The target is a Macro domain-containing protein from Clupeocephala.

Target sequence: MGEVGEEERSRLRDCYHHSLQKATDTKLRTVAFPCISTGIYGYPPEQAVHVALETVRKYLDEHHEKLDRVIFCVFLPTDKELYLKNLPLYFPSGESTHTHLNSSCFLVGE

Starting minibinder sequence: ERKVRLPKSAFKENEDVLVPFIFKEDGKFYAGTVTLNKKDVEKLKERPIPIPFKIGNKEIDIILEPVEDDN

Predicted structure:
Amino acid sequence: MGEVGEEERSRLRDCYHHSLQKATDTKLRTVAFPCISTGIYGYPPEQAVHVALETVRKYLDEHHEKLDRVIFCVFLPTDKELYLKNLPLYFPSGESTHTHLNSSCFLVGE
Amino acid sequence: ERKVRLPKSAFKENEDVLVPFIFKEDGKFYAGTVTLNKKDVEKLKERPIPIPFKIGNKEIDIILEPVEDDN
């Protein structure tokens, strides 16, 4: 079939979901993900970013009262491009302020 | 509450760093991104820095704060 690694996709999804659930179970209000966009090596990086963002959005939609903040740390050039490209697909664009730093702001969960 | 904690491993001298983050303001979640150049990274290594964001008619500061890596 055309889908590569539906089992791998599910495992990656569970990885993010379990991290979120563990954080909220221990009463943490902030979750930071190191750059592990391909927690299953060989997994396509763009699809991995989609899984990460989709999982976080769904968790926040359902458990909005349990978290204040989710952070990703991205430093590989290819991963940066993927996050910039895909963030607007999950978080509608909002107005941003640019000063000495490039920044943007998107609304989540309308 | 408006702090974004950055592991020090994200700071590389010769590369811009992208930090996507999600935060809650007024009961809504927003996704922000900040691209830090070399000067920003050098400044951040010494002190947390505020990044202004405009949300509707409101301007807020998101504080970037360096922390030790979790290991």

All structures and changes in binding described here are predictions from a computational model, not measurements.

The first mutant, F53->A, leaves predicted binding essentially unchanged. F53, in the binder's fourth strand, lies against S103, S104 and C105 near the target's C-terminus. Alanine reaches only C105, and binder residues V34, D40 and I51 lose contact with target L101, although P7 and F21 find new contacts. The aromatic ring appears dispensable. The starting design remains the reference, the best design so far, on which each new mutant is built and against which it is judged.

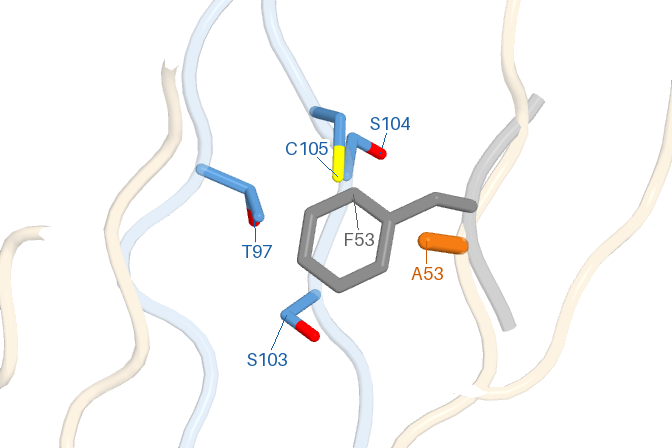
F53->A beside target T97, S103, S104 and C105, with the old side chain in gray, the new one in orange and target residues in blue. Here and below, any dashes link polar atoms that lie close in one sampled model; the text follows the consensus of the predictions, so the two can differ.

The loop substitution K12->V is predicted to be harmless. Lysine and valine both rest against target F75, which suggests that this contact needs only some hydrocarbon surface and not the positive charge. With nothing gained, K12 stays.

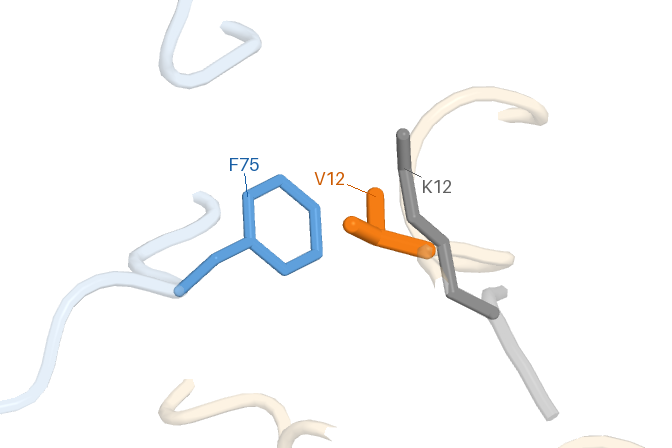
K12->V near target F75, with the old binder laid onto the new pose.

At the binder's N-terminus, E1->Q makes no appreciable difference to predicted binding and is not adopted. Both residues form a backbone hydrogen bond to target R69, an interaction that does not require the glutamate's charge.

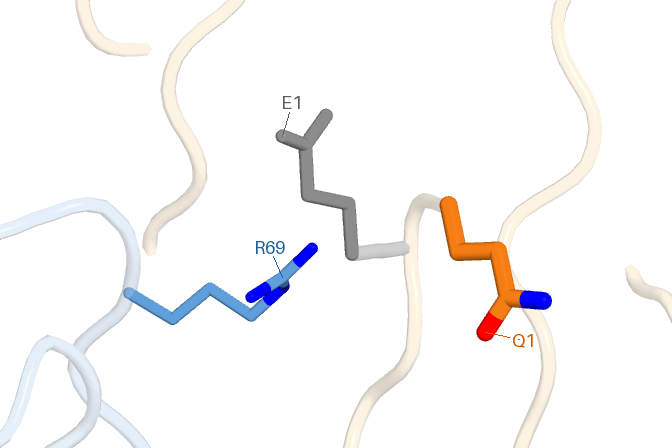
E1->Q with target R69.

Next door, R2->F is also predicted to be harmless. The arginine only grazes target R69, whereas phenylalanine lies against it, but the hydrogen bond from binder E1 to R69 disappears. The added contact brings no net benefit, and the reference stands.

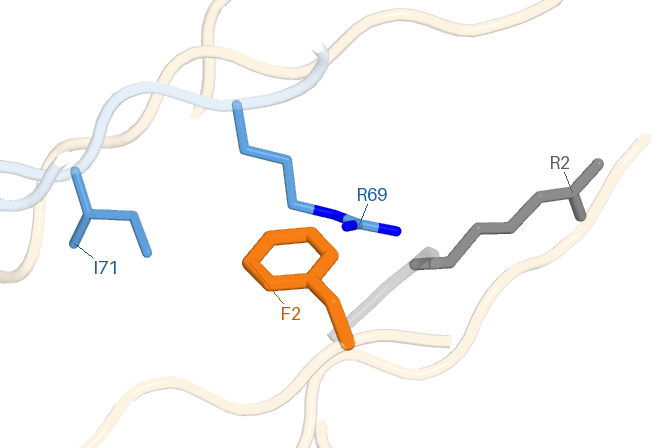
R2->F with target R69 and I71.

K24->V, in the binder's second strand, improves predicted binding. The lysine forms a salt bridge with target D68 and hydrogen bonds to the backbone of H64 and L67, but it also sits close to the like charge of target R29. Valine gives up these side-chain interactions, keeps the backbone hydrogen bond with D68, and nestles against L60, H64 and D68. Binder F23 and F29 also gain contacts with target R69 and R57, respectively.

A likely explanation is that nonpolar packing and relief from charge repulsion outweigh the lost salt bridge. Valine's branched side chain is also well suited to a strand. This mutant becomes the reference.

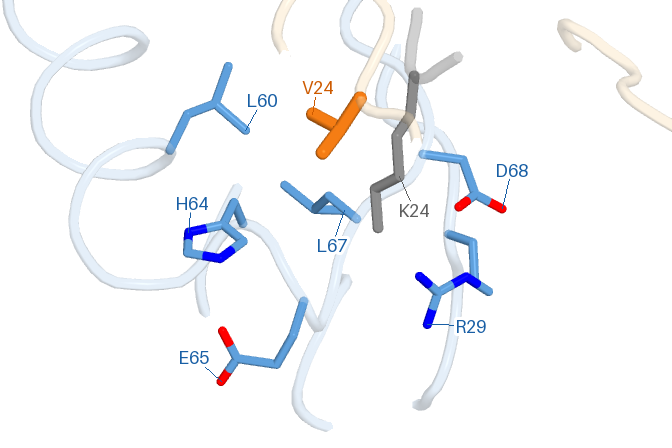
K24->V among target R29, L60, H64, E65, L67 and D68.

With D16->S, predicted binding is unchanged. The aspartate, in the loop before the second strand, forms a backbone hydrogen bond to target K80. Serine also hydrogen bonds to K80, in a somewhat shifted pose. A negative charge seems unnecessary here, but serine offers no advantage and is not kept.

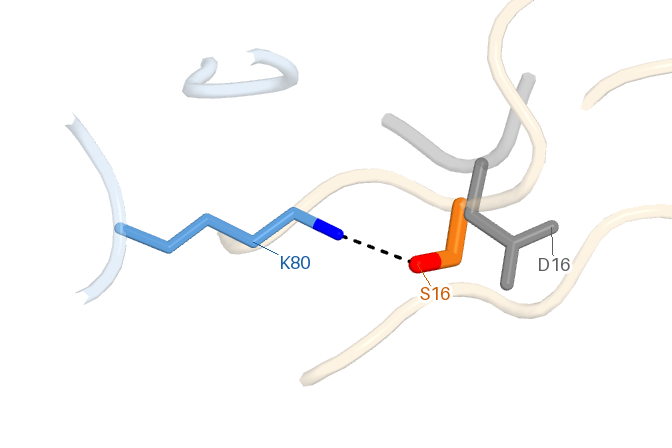
D16->S with target K80.

R2->I is predicted to be harmless. In the current reference, R2 lies against target R69, bringing two positive charges close together. Isoleucine keeps the contact without the repulsion, yet gains nothing, perhaps because exposed charges on a chain end are screened by water. R2 remains.

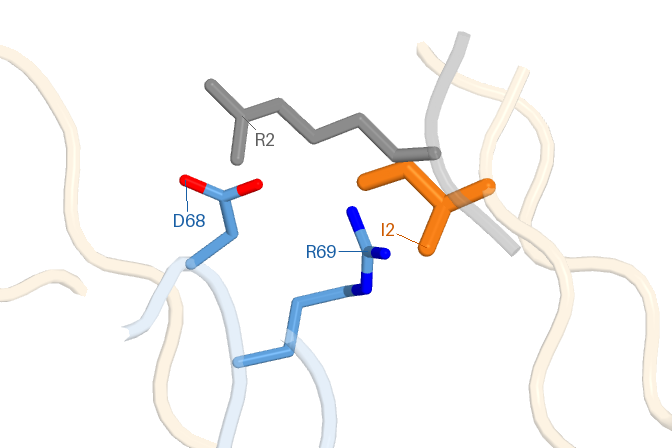
R2->I with target D68 and R69.

G32->K, in the third strand, is predicted to be helpful. Glycine has only glancing contact with target L87 and residues S104 to F106. Lysine reaches target E95, lying against it and forming a salt bridge. The pose shifts, and new hydrogen bonds appear along the strand: from the backbone of binder F29 to target S93, and between the backbones of binder T33 and target T97 and of binder T35 and target T99. Binder A31 loses contact with target F91.

The benefit may come from the charge pair, from the new alignment with the target's C-terminal tail, or from replacing a flexible glycine in a strand. K32 is carried forward.

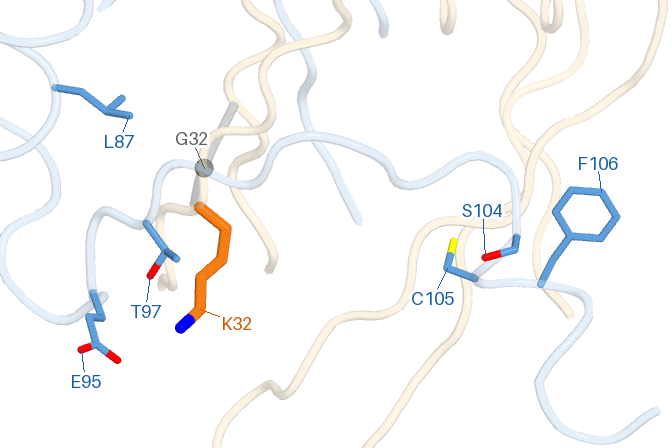
G32->K with target L87, E95, T97, S104, C105 and F106.

The second-strand substitution L18->Y sharply reduces predicted binding. Leucine makes a backbone hydrogen bond with target V74 while its side chain lies against K80 and L84 on a target helix. The mutant yields no reliable binding pose, so its contacts cannot be read. Plausibly, the long, rigid tyrosine does not fit between strand and helix. L18 is retained.

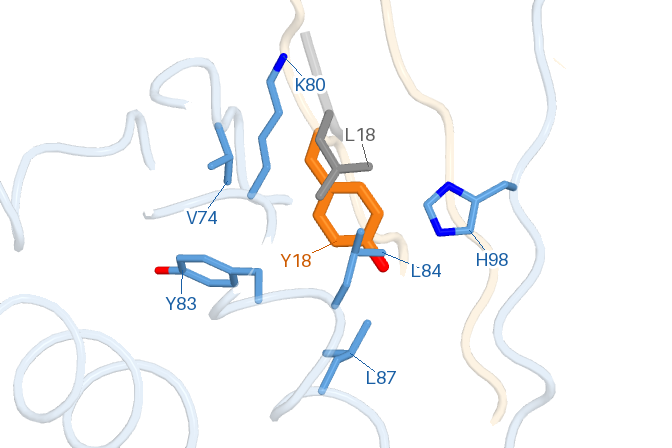
L18->Y, with the mutant laid onto the reference pose, among target V74, K80, Y83, L84, L87 and H98.

Reversing a charge in the binder's helix with K43->E is predicted to be harmless. Lysine hydrogen bonds to target S103, while glutamate scarcely reaches it. That bond evidently counts for little in the model, and the reference does not change.

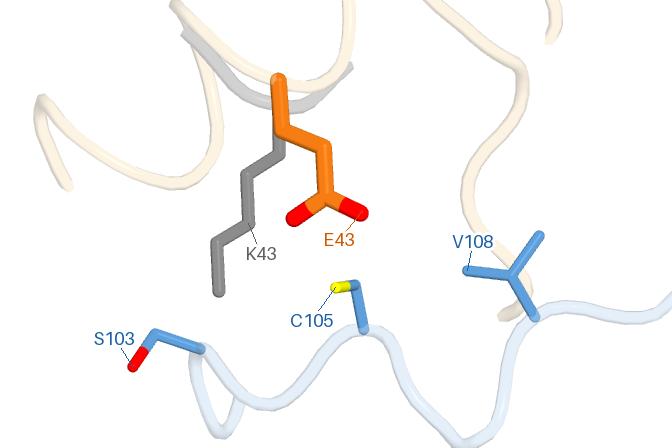
K43->E near target S103, C105 and V108.

In the same helix, D40->M leaves predicted binding about where it was. Aspartate contacts target L101, and methionine instead spreads over N102, S103 and F106. Extra nonpolar contact with this part of the tail brings no evident reward, so D40 stays.

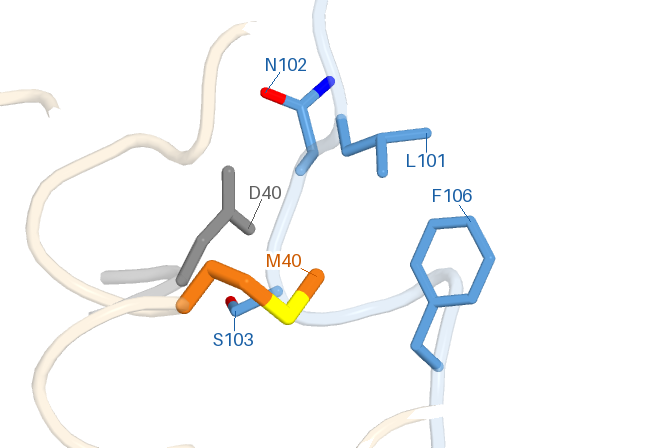
D40->M with target L101, N102, S103 and F106.

V19->W is predicted to be very harmful. The valine, in the second strand, just brushes target I71 and F72. Tryptophan presses against I71 and C73, while binder R2, V4 and L6 lose their contacts with target R69, I71 and C73. The large ring appears to take the place of the binder's first strand on this surface, so more contact at one position costs contact at its neighbors. The mutant is discarded.

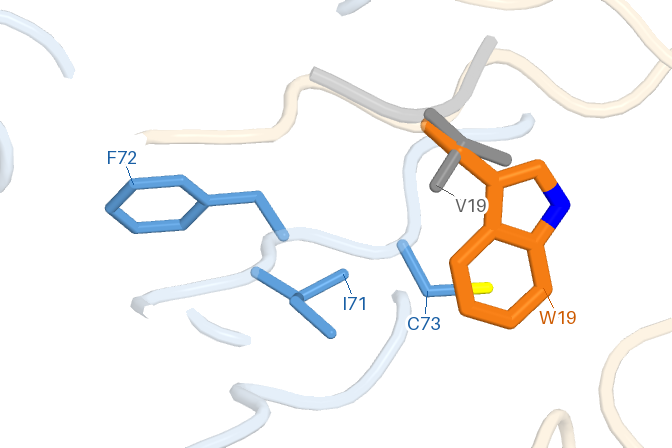
V19->W with target I71, F72 and C73.

For Y30->F, in the third strand, predicted binding is unchanged. Either ring rests on target G94. The backbone hydrogen bond from binder F29 to target S93 is lost without apparent cost, and the tyrosine hydroxyl seems to add little. The reference keeps Y30.

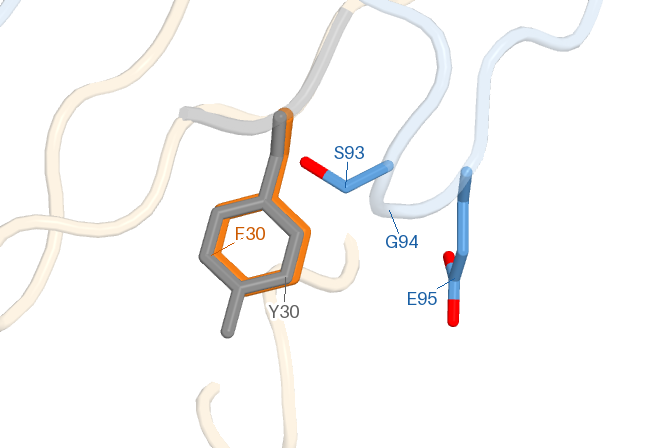
Y30->F with target S93, G94 and E95.

The next mutant combines E15->Q, V19->L, P50->K and E65->V, and its predicted binding is improved. The clearest change is at position 19, where leucine settles against target C73 without the loss of first-strand contacts seen with tryptophan. In the loop, E15 lightly touches target F75, P77 and K80, and Q15 only F75. Proline and lysine at position 50, in the fourth strand, both merely skim the target's tail. Neither residue at position 65, in the fifth strand, makes a lasting target contact.

Leucine may be a better size for its site, and removing a proline or adding a valine may favor the binder's strands. No substitution is tested alone, so the gain belongs to the set, and all four enter the reference.

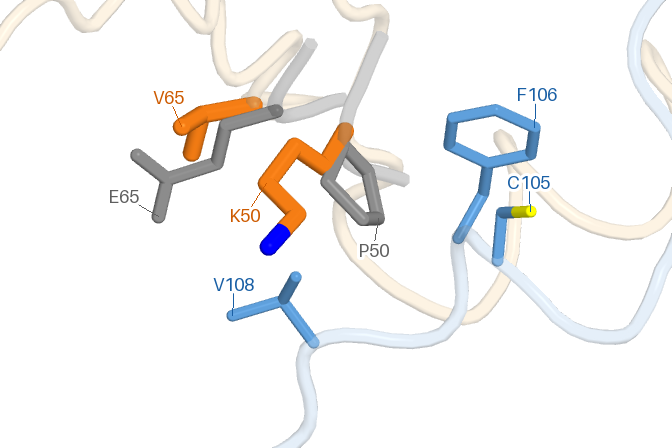
P50->K and E65->V, with target C105, F106 and V108.

P66->L, in the fifth strand, is predicted to be helpful. Neither residue makes a steady contact with the target. Elsewhere, binder F11 and Q15 come to rest on target F75, while K12 leaves F75 and A10 leaves target P34. Direct contacts do not explain the gain. Since proline lacks the amide hydrogen used in sheet hydrogen bonding, leucine may regularize the binder's fold and indirectly reposition the loop. This mutant is the new reference.

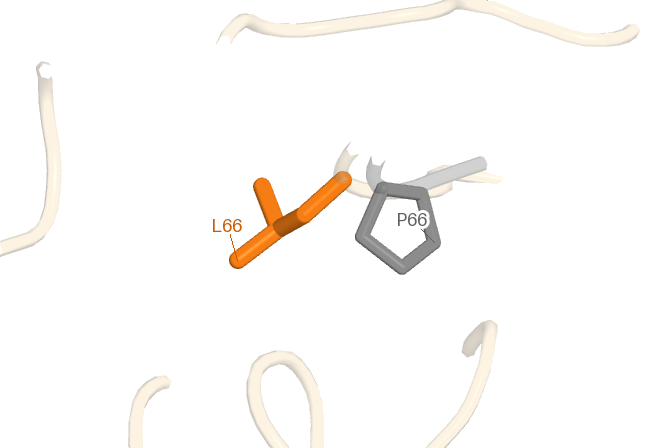
P66->L, with no target residue close enough to be drawn.

L18->D is predicted to be harmless. Aspartate preserves the backbone hydrogen bond with target V74 and the contact with K80, though not the one with L84. Its negative charge may be easy to accommodate beside the lysine. Together with the tyrosine result, this suggests that size matters more than hydrophobicity at position 18. Leucine stays, since aspartate is no better.

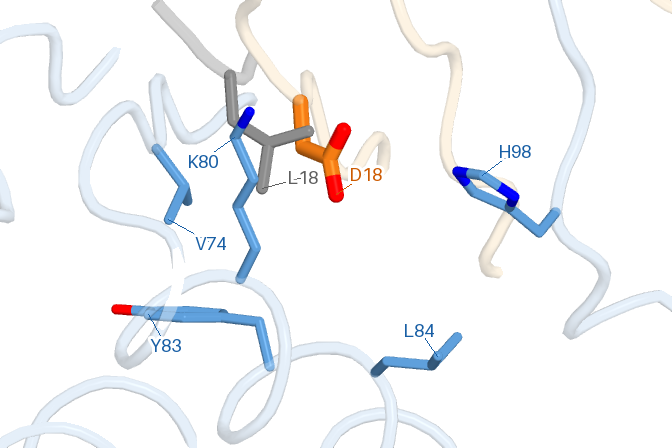
L18->D among target V74, K80, Y83, L84 and H98.

Combining E1->D, F11->N, V17->I and V24->A greatly reduces predicted binding, and the binder adopts a different pose. Position 1 has no steady target contact before or after. Position 11 loses target F75, and position 17, in the second strand, leaves C73 and F75 for T30. V24 contacts target L60, H64, L67 and D68 and pairs with the backbone of D68, whereas alanine only grazes Y41. Removing nonpolar surface at both ends of the interface could be responsible, but the individual effects cannot be separated. None of the four is kept.

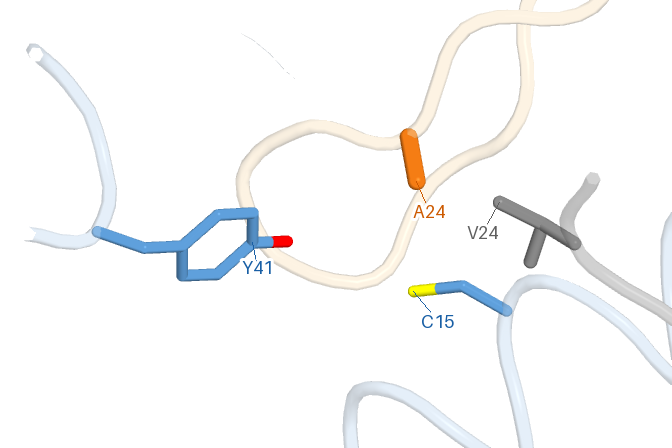
V24->A near target C15 and Y41, with the old binder laid onto the new pose.

P20->F, in the middle of the second strand, is predicted to be harmful. Proline fits against target F72, V74 and Y83 and makes a backbone hydrogen bond with F72. Phenylalanine keeps that bond and the contacts with F72 and Y83, but trades V74 for L87. The compact proline ring probably suits this site better, so it is retained. Unlike P66, this proline is part of the binding surface.

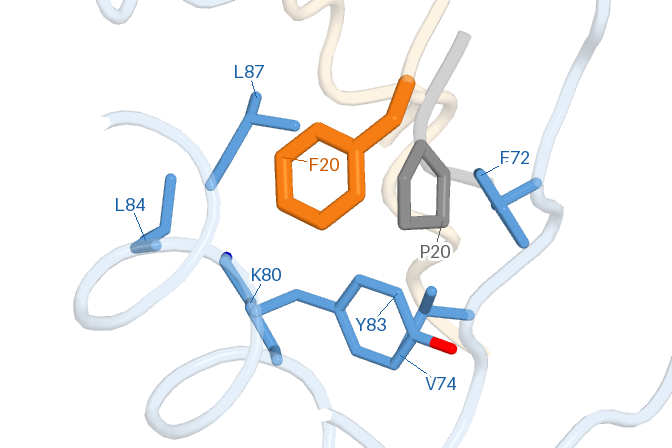
P20->F among target F72, V74, K80, Y83, L84 and L87.

With L6->F, L18->D, L19->K and F21->L together, predicted binding is severely reduced. The pose changes, and positions 18, 19 and 21 lose all steady contact with the target, including the backbone bond to V74 and the packing on C73 and I71. F6, in the first strand, reaches target P34 and F75 as well as the C73 that leucine touches, but this does not compensate. Because L18->D alone is tolerated, the other substitutions or their combination are the likelier cause. A charged lysine on the nonpolar surface at C73 is one suspect. The reference is kept.

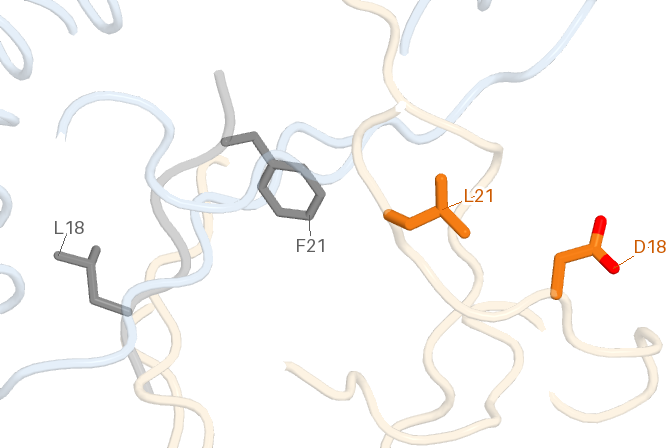
L18->D and F21->L, with the old binder laid onto the new pose and no target residue close enough to be drawn.

The best design overall carries E15->Q, V19->L, K24->V, G32->K, P50->K, E65->V and P66->L. Its modelled interface is confident, and its predicted binding is greatly improved over the start.

Final sequence: ERKVRLPKSAFKENQDVLLPFIFVEDGKFYAKTVTLNKKDVEKLKERPIKIPFKIGNKEIDIILVLVEDDN

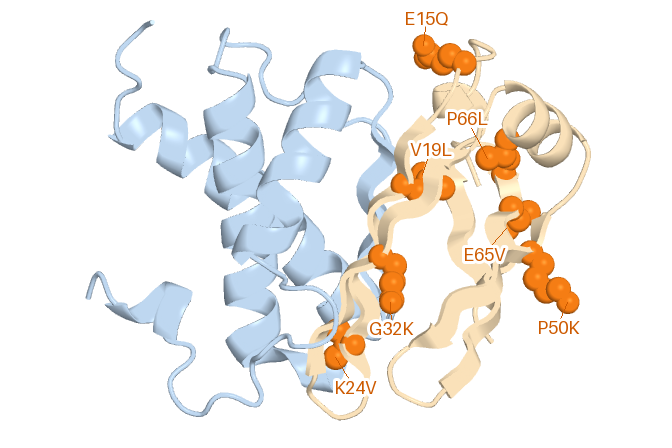
The final complex, with the target in pale blue, the binder in pale orange and side chains that differ from the start as orange spheres.

The predictions favor a binder that pairs a strand with the target's segment from D68 to V74. Binder positions 18, 20, 22 and 24 supply backbone hydrogen bonds to target V74, F72, V70 and D68. Their side chains cover the adjoining surface: a modestly sized leucine or aspartate at 18, a compact proline at 20, isoleucine at 22 against target L87 and F91, and valine in preference to lysine at 24, beside target L60 and H64. Binder F29 adds an aromatic ring to that last patch.

On the strand's other face, the favored design covers target I71, C73 and F75 with nonpolar side chains at binder positions 4, 6, 11, 17, 19 and 21, although most of these are not tested singly. Lysine is preferred to glycine at 32, even though its salt bridge is not a steady feature of the final model, and leucine is preferred to proline at 66, away from the interface. The substitutions tried at the binder's N-terminus, or facing the far end of the target's tail, matter little on their own. The main things to avoid, according to the predictions, are large aromatic side chains at positions 18, 19 and 20, and combinations that strip nonpolar contacts from the paired strand.